Interviewer: What surface of the target does the binder cover?

Designer: The target is a DNA-binding protein from Nostocales. Our helical minibinder covers several loops offering tyrosines, prolines and exposed backbone, plus a neighboring hydrophobic helix face. All structures and binding effects here are model predictions, not experimental findings.

Interviewer: The target sequence is: MKASNSSRGLDLDSPGLFCSSYVTKSELARILNVARSTLVSWDGIALYRIDSYRQAYPVKADGSTDRSCPLSPYQSWVLSRVGRVMQNLKSAERVKNYIKKYPQEFSLAKFQAQFNQVTRGNAA

The starting binder is: MSEEEERNLRYAKAFLRRYLNGRAEREQLPIIEFFKPYIEAVPKDKSSPLYREVRELYEEIIERLRRQ

Folding the sequences together gives this model.
């Protein structure tokens, strides 16, 4: 096995998960085969580091983010990618630093580009 | 309408209602508009009362945000 210590960054060119609809954290954890508590920790990492991820949650009347809301397709895609990064870097601190260094890998624009690639193919 | 389509609409309804019950912020407008195709594409039969309700919630939120 020759990919375990590549000097290149993580392979995020492969598409993240595309859900067709909103899903709960319990449902997404089941899809990704992780404990719900693990997914909640990834939610916290993304919430505080990816503005578009946070903004996809509603804001409660008191000004706080409504994290109990079902996840949008974009947010599910983000968490699938955070999970991929976590599996490779093995450390929440390293994952947080990776997101800070490469914020475009979790952006709405990246989500749309990967979605278009999957639905239209690359043969254009 | 299939059970999956109904489930998806109920989740979208719950999501949109939380915006109306809370404070929708102007900077959220682009991301909420981004979700319009997912809301509109969910059911094959767009005559259902549940779909109509979800569409009305969406339009109300968009109107509120654009007025800010």
């Amino acid at each position: 096995m020759k990919a375990s210590n590549s000097s290149r960054g993580l392979d995020l060119d492969s598409p993240g998960l595309f859900c067709s609809s909103y899903v709960t954290k319990s449902e997404l954890a089941r899809i990704l085969n992780v404990a719900r508590s693990t997914l909640v920790s990834w939610d916290g990492i993304a919430l505080y580091r990816i503005d578009s991820y946070r903004q996809a949650y509603p804001v409660k009347a008191d000004g706080s983010t409504d994290r109990s809301c079902p996840l949008s397709p974009y947010q599910s895609w983000v968490l699938s990618r955070v999970g991929r990064v976590m599996q490779n870097l093995k450390s929440a601190e390293r994952v947080k630093n990776y997101i800070k260094k490469y914020p475009q890998e979790f952006s709405l624009a990246k989500f749309q580009a990967q979605f278009n690639q999957v639905t239209r193919g690359n043969a254009a | 309408m299939s059970e999956e389509e109904e489930r998806n609409l109920r989740y979208a309804k719950a999501f949109l209602r939380r915006y109306l019950n809370g404070r929708a912020e102007r900077e959220q407008l682009p991301i909420i508009e981004f979700f319009k195709p997912y809301i509109e594409a969910v059911p094959k039969d767009k005559s259902s009362p549940l779909y109509r309700e979800v569409r009305e919630l969406y339009e109300e939120i968009i109107e509120r945000l654009r007025r800010q």

Each trial is compared with the baseline, the best design so far. What do F15K and F35M do?

Designer: Predicted affinity falls. Binder Phe15 lies against target Tyr22, Pro58 and Cys69, and binder Phe35 against target Ala56 and Ser72. The variant cannot be placed reliably. Burying a lysine charge may be costly, but neither substitution is tested alone.

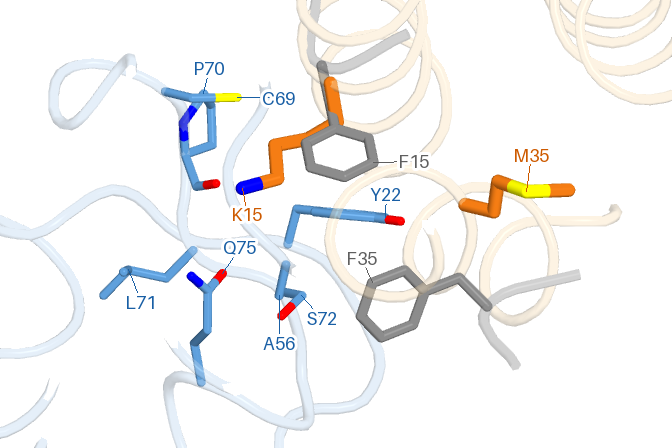
F15K and F35M overlaid on the baseline pose near target Tyr22 and Ser72, with old side chains gray, new ones orange and target residues blue. The close-ups each come from a single predicted structure, whose polar contacts are dashed; a bond that most other predictions lack is treated as absent in the text.

Interviewer: And F15Q with Y19M?

Designer: Computed binding goes down, again without a dependable pose. Binder Tyr19 normally touches target Pro58 and hydrogen-bonds to the backbone of target Gln55. Removing both rings plausibly leaves this nonpolar patch poorly covered.

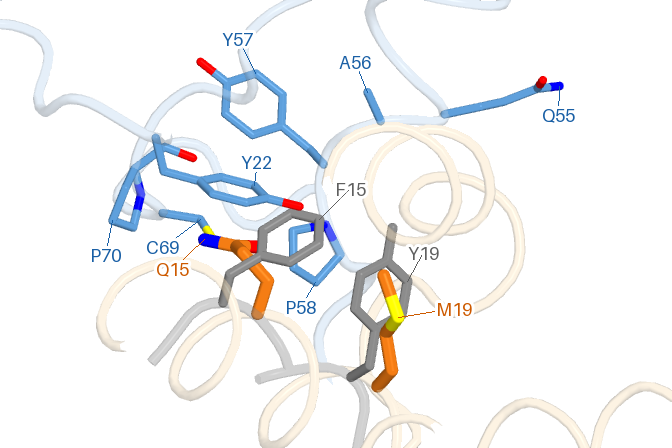
F15Q and Y19M overlaid on the baseline pose near target Tyr22, Gln55 and Pro58.

Interviewer: What about E25L?

Designer: Predicted affinity is essentially unchanged, so the baseline stays. Glutamate and leucine in this binder loop both rest on target Val59, suggesting little preference between them.

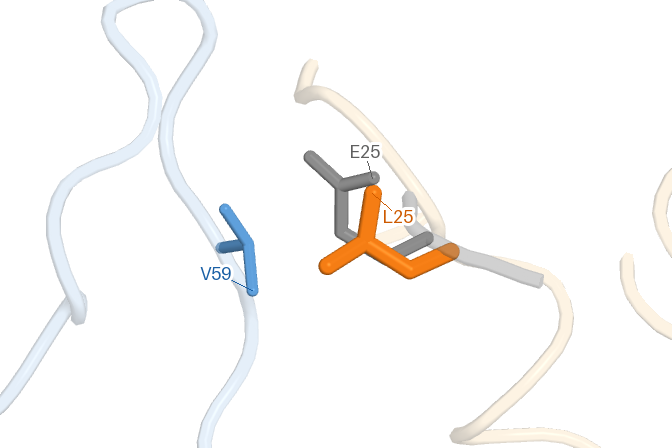
E25L beside target Val59.

Interviewer: Y19F, P37E and Y38I?

Designer: Predicted affinity increases, and all three are kept. Without its hydroxyl, binder Phe19 gives up the hydrogen bond and lies against target Tyr57 and Pro58. In the binder's second helix, Ile38 meets target Phe111 and Phe115, where tyrosine meets Pro73 and Phe111. Binder position 37 makes no lasting contact either way. Better nonpolar fit may explain the gain.

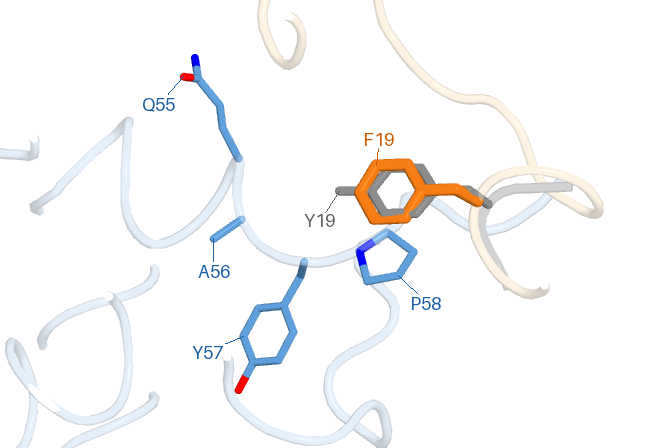
Y19F beside target Gln55, Tyr57 and Pro58.

Interviewer: How about Y11N and V42T?

Designer: Computed binding goes up sharply, giving a new baseline. In the binder's first helix, Tyr11 leans on target Tyr22. Asn11 keeps that contact and hydrogen-bonds to the same residue's backbone and to target Glu27. Binder Asn8 also bonds to that backbone, while Thr42 only grazes target Ser20. A short amide seems suited to this polar edge, though its effect is not isolated.

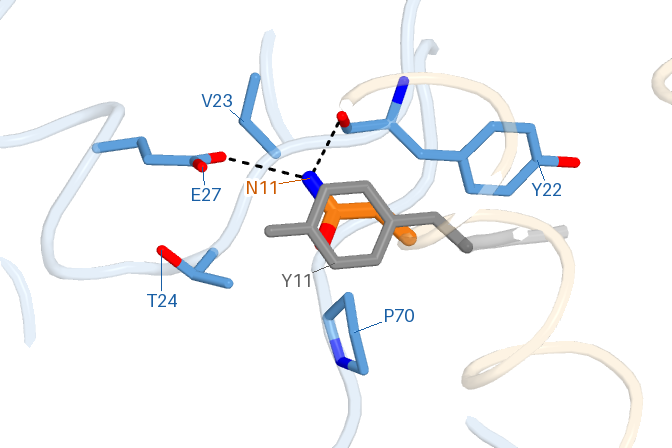
Y11N beside target Tyr22 and Glu27.

Interviewer: F15M, F19Y and I31V?

Designer: Predicted affinity falls steeply. Binder Ile31 reaches target Ser52, Gln55, Ala56 and Leu108, while the shorter valine retains only Ala56, a plausible cost. Binder Met15 still covers target Tyr22 and Cys69, and binder Tyr19 bonds to the backbone of target Ala56, but that does not rescue the combination.

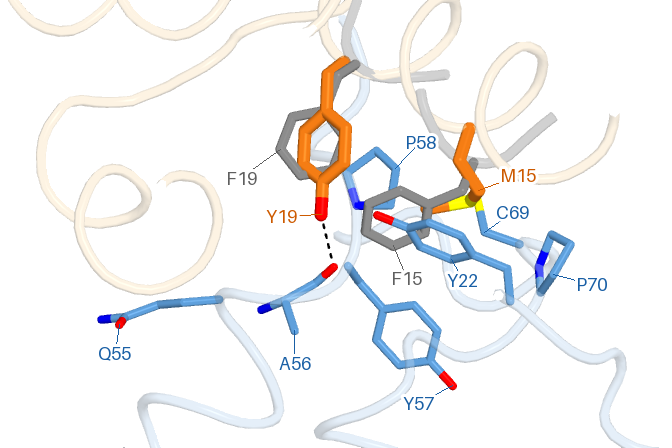
F15M and F19Y near target Tyr22, Ala56 and Pro58.

Interviewer: What happens with G22Y and I38F?

Designer: They are predicted to impair binding greatly. The binder's new loop tyrosine hydrogen-bonds to target Asp66, and binder Phe38 additionally reaches target Ser20. However, binder Asn8 and Arg23 lose their bonds to the backbone of target Tyr22 and Val59, respectively. The extra bulk may disturb the fit.

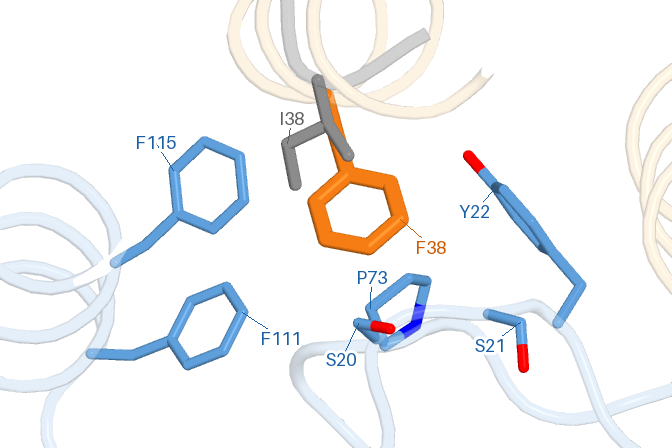
I38F near target Ser20, Pro73, Phe111 and Phe115.

Interviewer: And F19Y, I31V and I38N?

Designer: Predicted affinity decreases. Binder Tyr19 gains hydrogen bonds to the target backbone, but Val31 loses target Ser52 and Gln55. Binder Asn38 loses target Pro73 and Phe111, keeping Phe115. An amide probably suits that hydrophobic patch poorly.

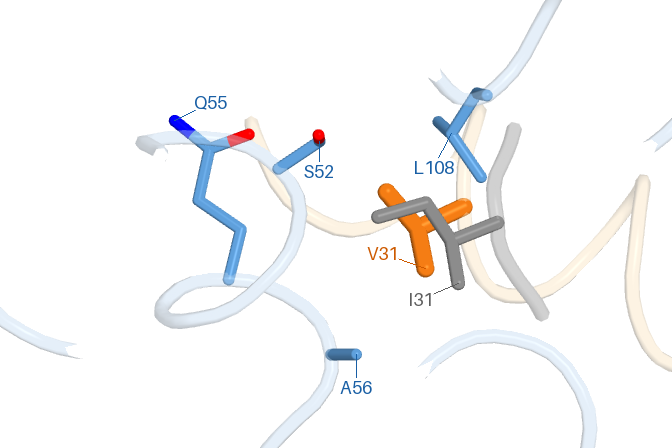
I31V near target Ser52, Gln55, Ala56 and Leu108.

Interviewer: What does F15L do?

Designer: Predicted affinity rises, and leucine joins the baseline. Binder Leu15 keeps phenylalanine's contacts with target Tyr22, Cys69 and Ser72, and adds Pro58. As the only substitution, it earns the credit. Its compact, branched shape probably fits between these loops better than a ring.

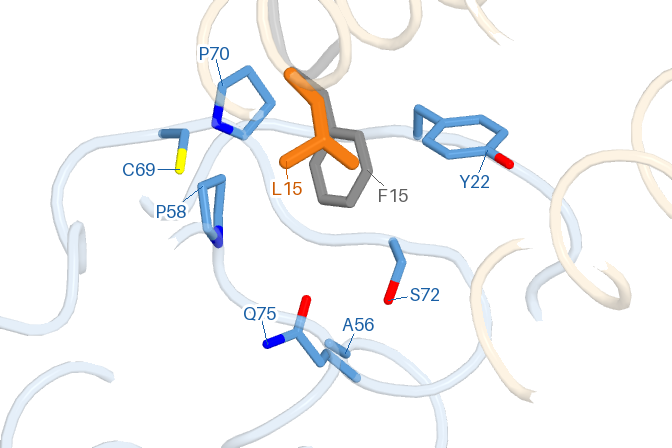
F15L among target Tyr22, Pro58, Cys69 and Ser72.

Interviewer: F34L with F35G?

Designer: Computed binding goes down sharply, and no trustworthy pose emerges. In the baseline, binder Phe34 covers target Leu108, Phe111, Gln112 and Phe115, while binder Phe35 covers target Ala56 and Ser72. Glycine removes a side chain and tends to destabilize helices, so it is the likelier cause.

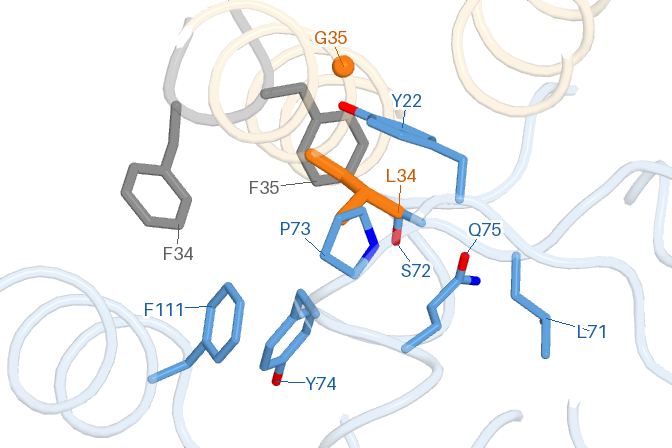
F34L and F35G overlaid on the baseline pose near target Tyr22, Ser72 and Phe111.

Interviewer: What about N11Y, L15F and I38Y?

Designer: Restoring these starting residues is computed to be strongly unfavorable. Binder position 11 loses its hydrogen bonds to target Glu27 and the Tyr22 backbone, and binder Asn8 loses its backbone partner too. A new bond from binder Tyr38 to the backbone of target Cys19 apparently cannot compensate. The three rings may crowd the interface.

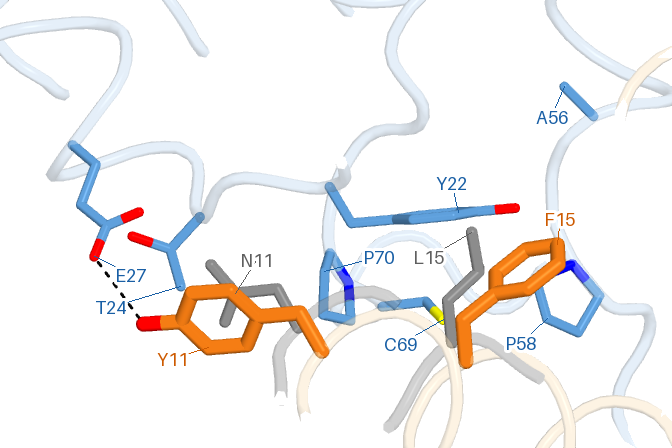
L15F and N11Y near target Tyr22, Glu27 and Pro58.

Interviewer: R18M, F35H and E37M?

Designer: Predicted affinity decreases greatly, leaving the pose uncertain. Binder Arg18 forms a salt bridge with target Asp66 and a hydrogen bond with target Ser68, which methionine cannot reproduce. Histidine also makes binder position 35 more polar, while position 37 has no stable contact to lose. Either of the first two changes could be responsible.

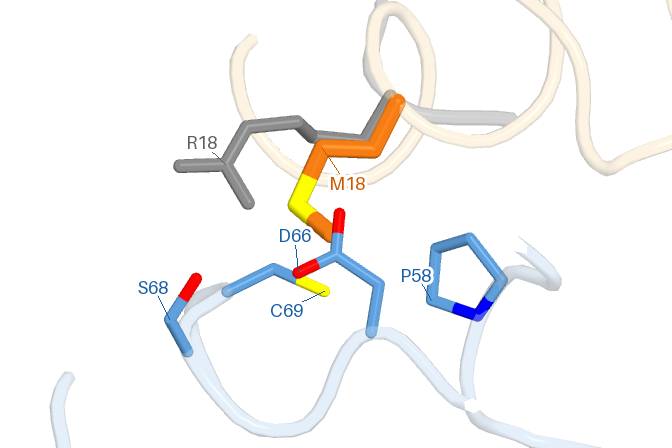
R18M overlaid on the baseline pose near target Asp66 and Ser68.

Interviewer: And N8W with R18N?

Designer: The pair is predicted to impair binding severely, with no reliable placement. At binder position 18, asparagine lacks the charge and reach to pair with target Asp66. At position 8, a bulky ring replaces the amide bonded to the target's Tyr22 backbone. Both polar anchors probably suffer.

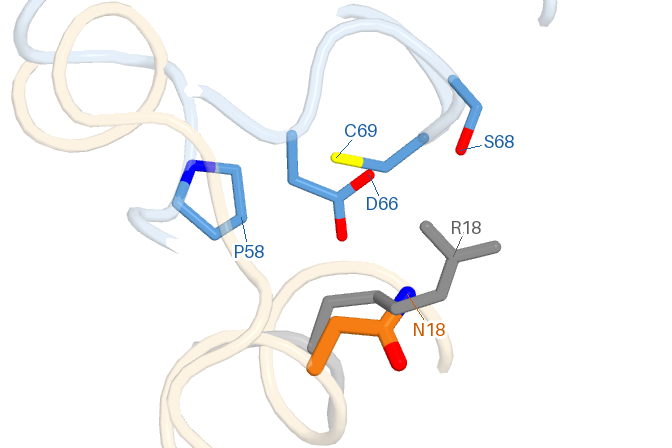
R18N overlaid on the baseline pose near target Asp66 and Ser68.

Interviewer: How do E25L, R55I, E56S and Y58F fare?

Designer: Computed binding goes up, and all four carry forward. Binder Leu25 sits more fully on target Val59, although E25L alone is neutral in the starting design. In the binder's third helix, positions 55 and 56 stay off the interface, and Phe58 just brushes target Tyr22. These contacts do not clearly explain the gain.

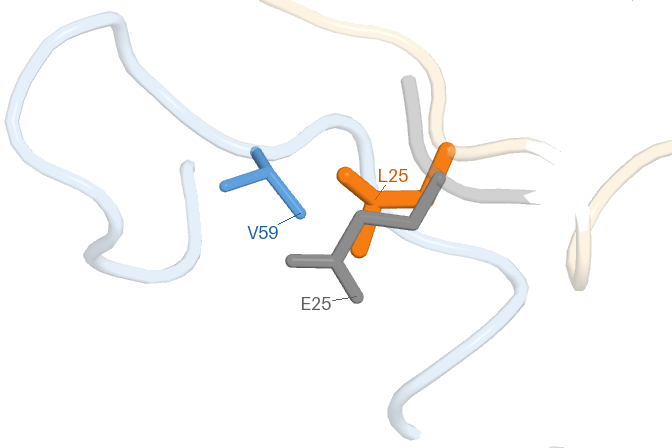
E25L beside target Val59.

Interviewer: N8K, R23I and Q28L?

Designer: Predicted affinity falls a long way. Binder Lys8 loses the bond to the target's Tyr22 backbone, and binder Leu28 loses glutamine's bonds to the backbone of target Gln55 and Tyr57. Binder Ile23 preserves the main-chain bond with target Val59, so the missing amides seem the likelier explanation.

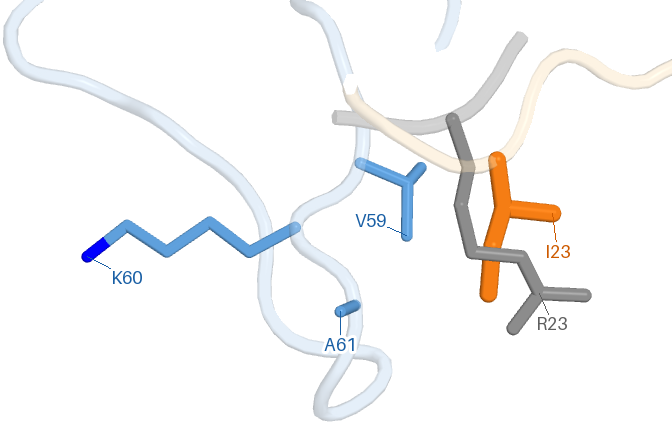
R23I beside target Val59, Lys60 and Ala61.

Interviewer: What about R17E, S47E and R52K?

Designer: Computed binding holds about level, and the baseline stays. None of these binder positions steadily touches the target before or after, which may be why the charge changes matter little.

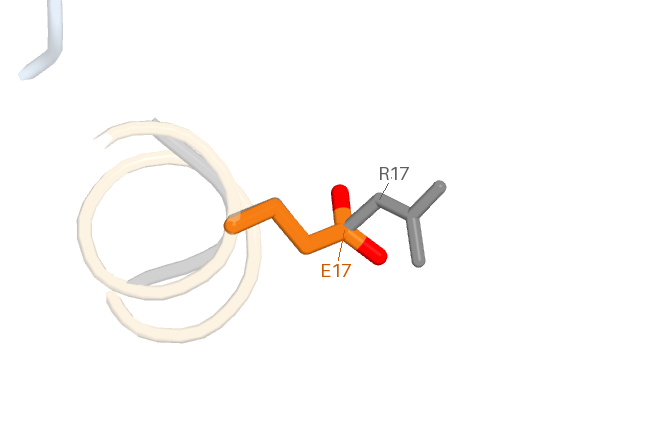
R17E, with no target residue close enough to draw.

Interviewer: N11I, F19L and I39D?

Designer: The set is computed to be highly unfavorable, and the binder shifts position. Its Ile11 cannot make asparagine's side-chain hydrogen bonds, its Leu19 loses target Tyr57, and its Asp39 gives up isoleucine's contact with target Tyr22. Polar and nonpolar losses may both contribute.

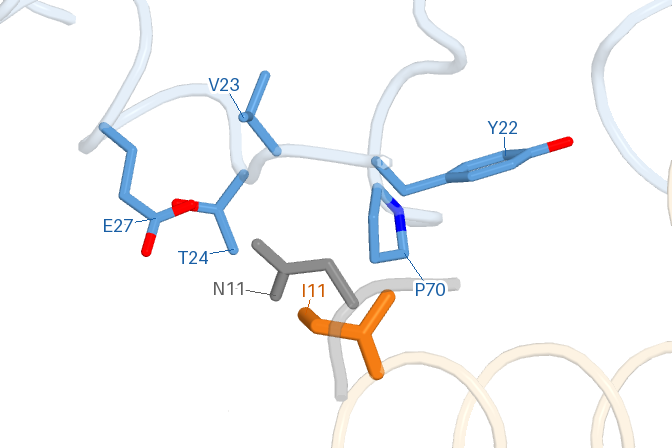
N11I near target Tyr22, Glu27 and Pro70.

Interviewer: And A24L, F34L and P43I?

Designer: They are predicted to improve binding and are kept. Binder Leu34 retains target Leu108, Phe111 and Gln112 but loses Phe115, while binder loop positions 24 and 43 make no persistent contact. The contacts leave the gain unexplained. Still, tolerance of leucine here points to glycine as the problem in the F34L and F35G trial.

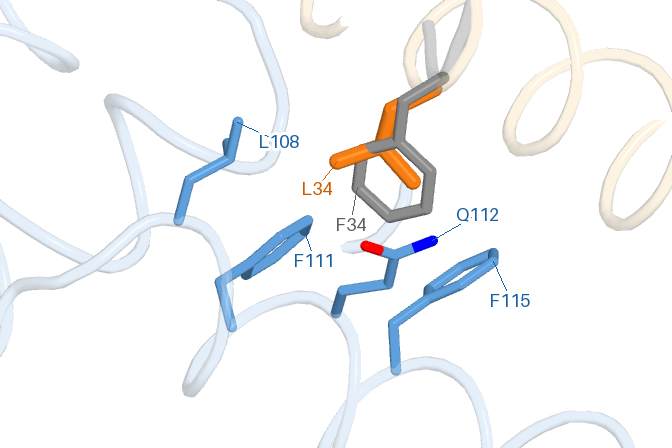
F34L near target Leu108, Phe111, Gln112 and Phe115.

Interviewer: Which design is best overall?

Designer: This baseline, with predicted affinity far above the start and a confidently modelled interface. It carries Y11N, F15L, Y19F, A24L, E25L, F34L, P37E, Y38I, V42T, P43I, R55I, E56S and Y58F.

Its sequence is: MSEEEERNLRNAKALLRRFLNGRLLREQLPIIELFKEIIEATIKDKSSPLYREVISLFEEIIERLRRQ

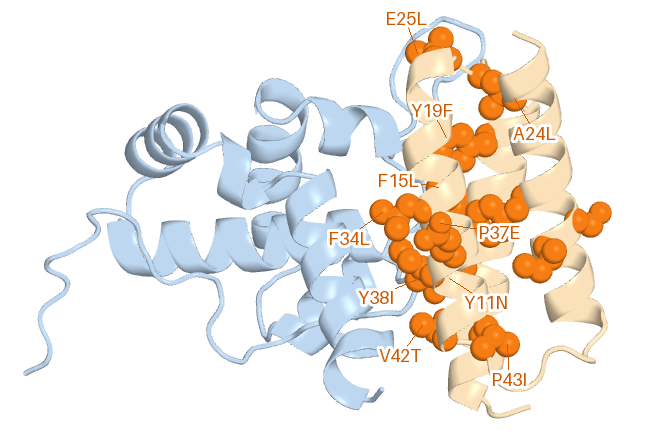
The final complex, with the target pale blue, the binder pale orange and side chains that differ from the start as orange spheres.

Interviewer: What does this target want from a binder?

Designer: The predictions favor a closely fitted hydrophobic center with polar anchors around it, though most evidence comes from combined substitutions. On the binder, that means Leu15 between target Tyr22 and Pro58, Phe19 against target Tyr57 and Pro58, and Ile31 and Phe35 over target Ala56. Binder Leu34 and Ile38 supply branched nonpolar side chains around target Phe111.

For anchors, they favor amides at binder positions 8, 11 and 28 to bond with exposed target backbone, arginine at 18 for target Asp66, and a main-chain bond from 23 to target Val59. They argue against large rings at binder positions 11 and 38, polar residues at 15, 35, 38 and 39, shortening 31, glycine at 35, and trading those anchors for extra bulk.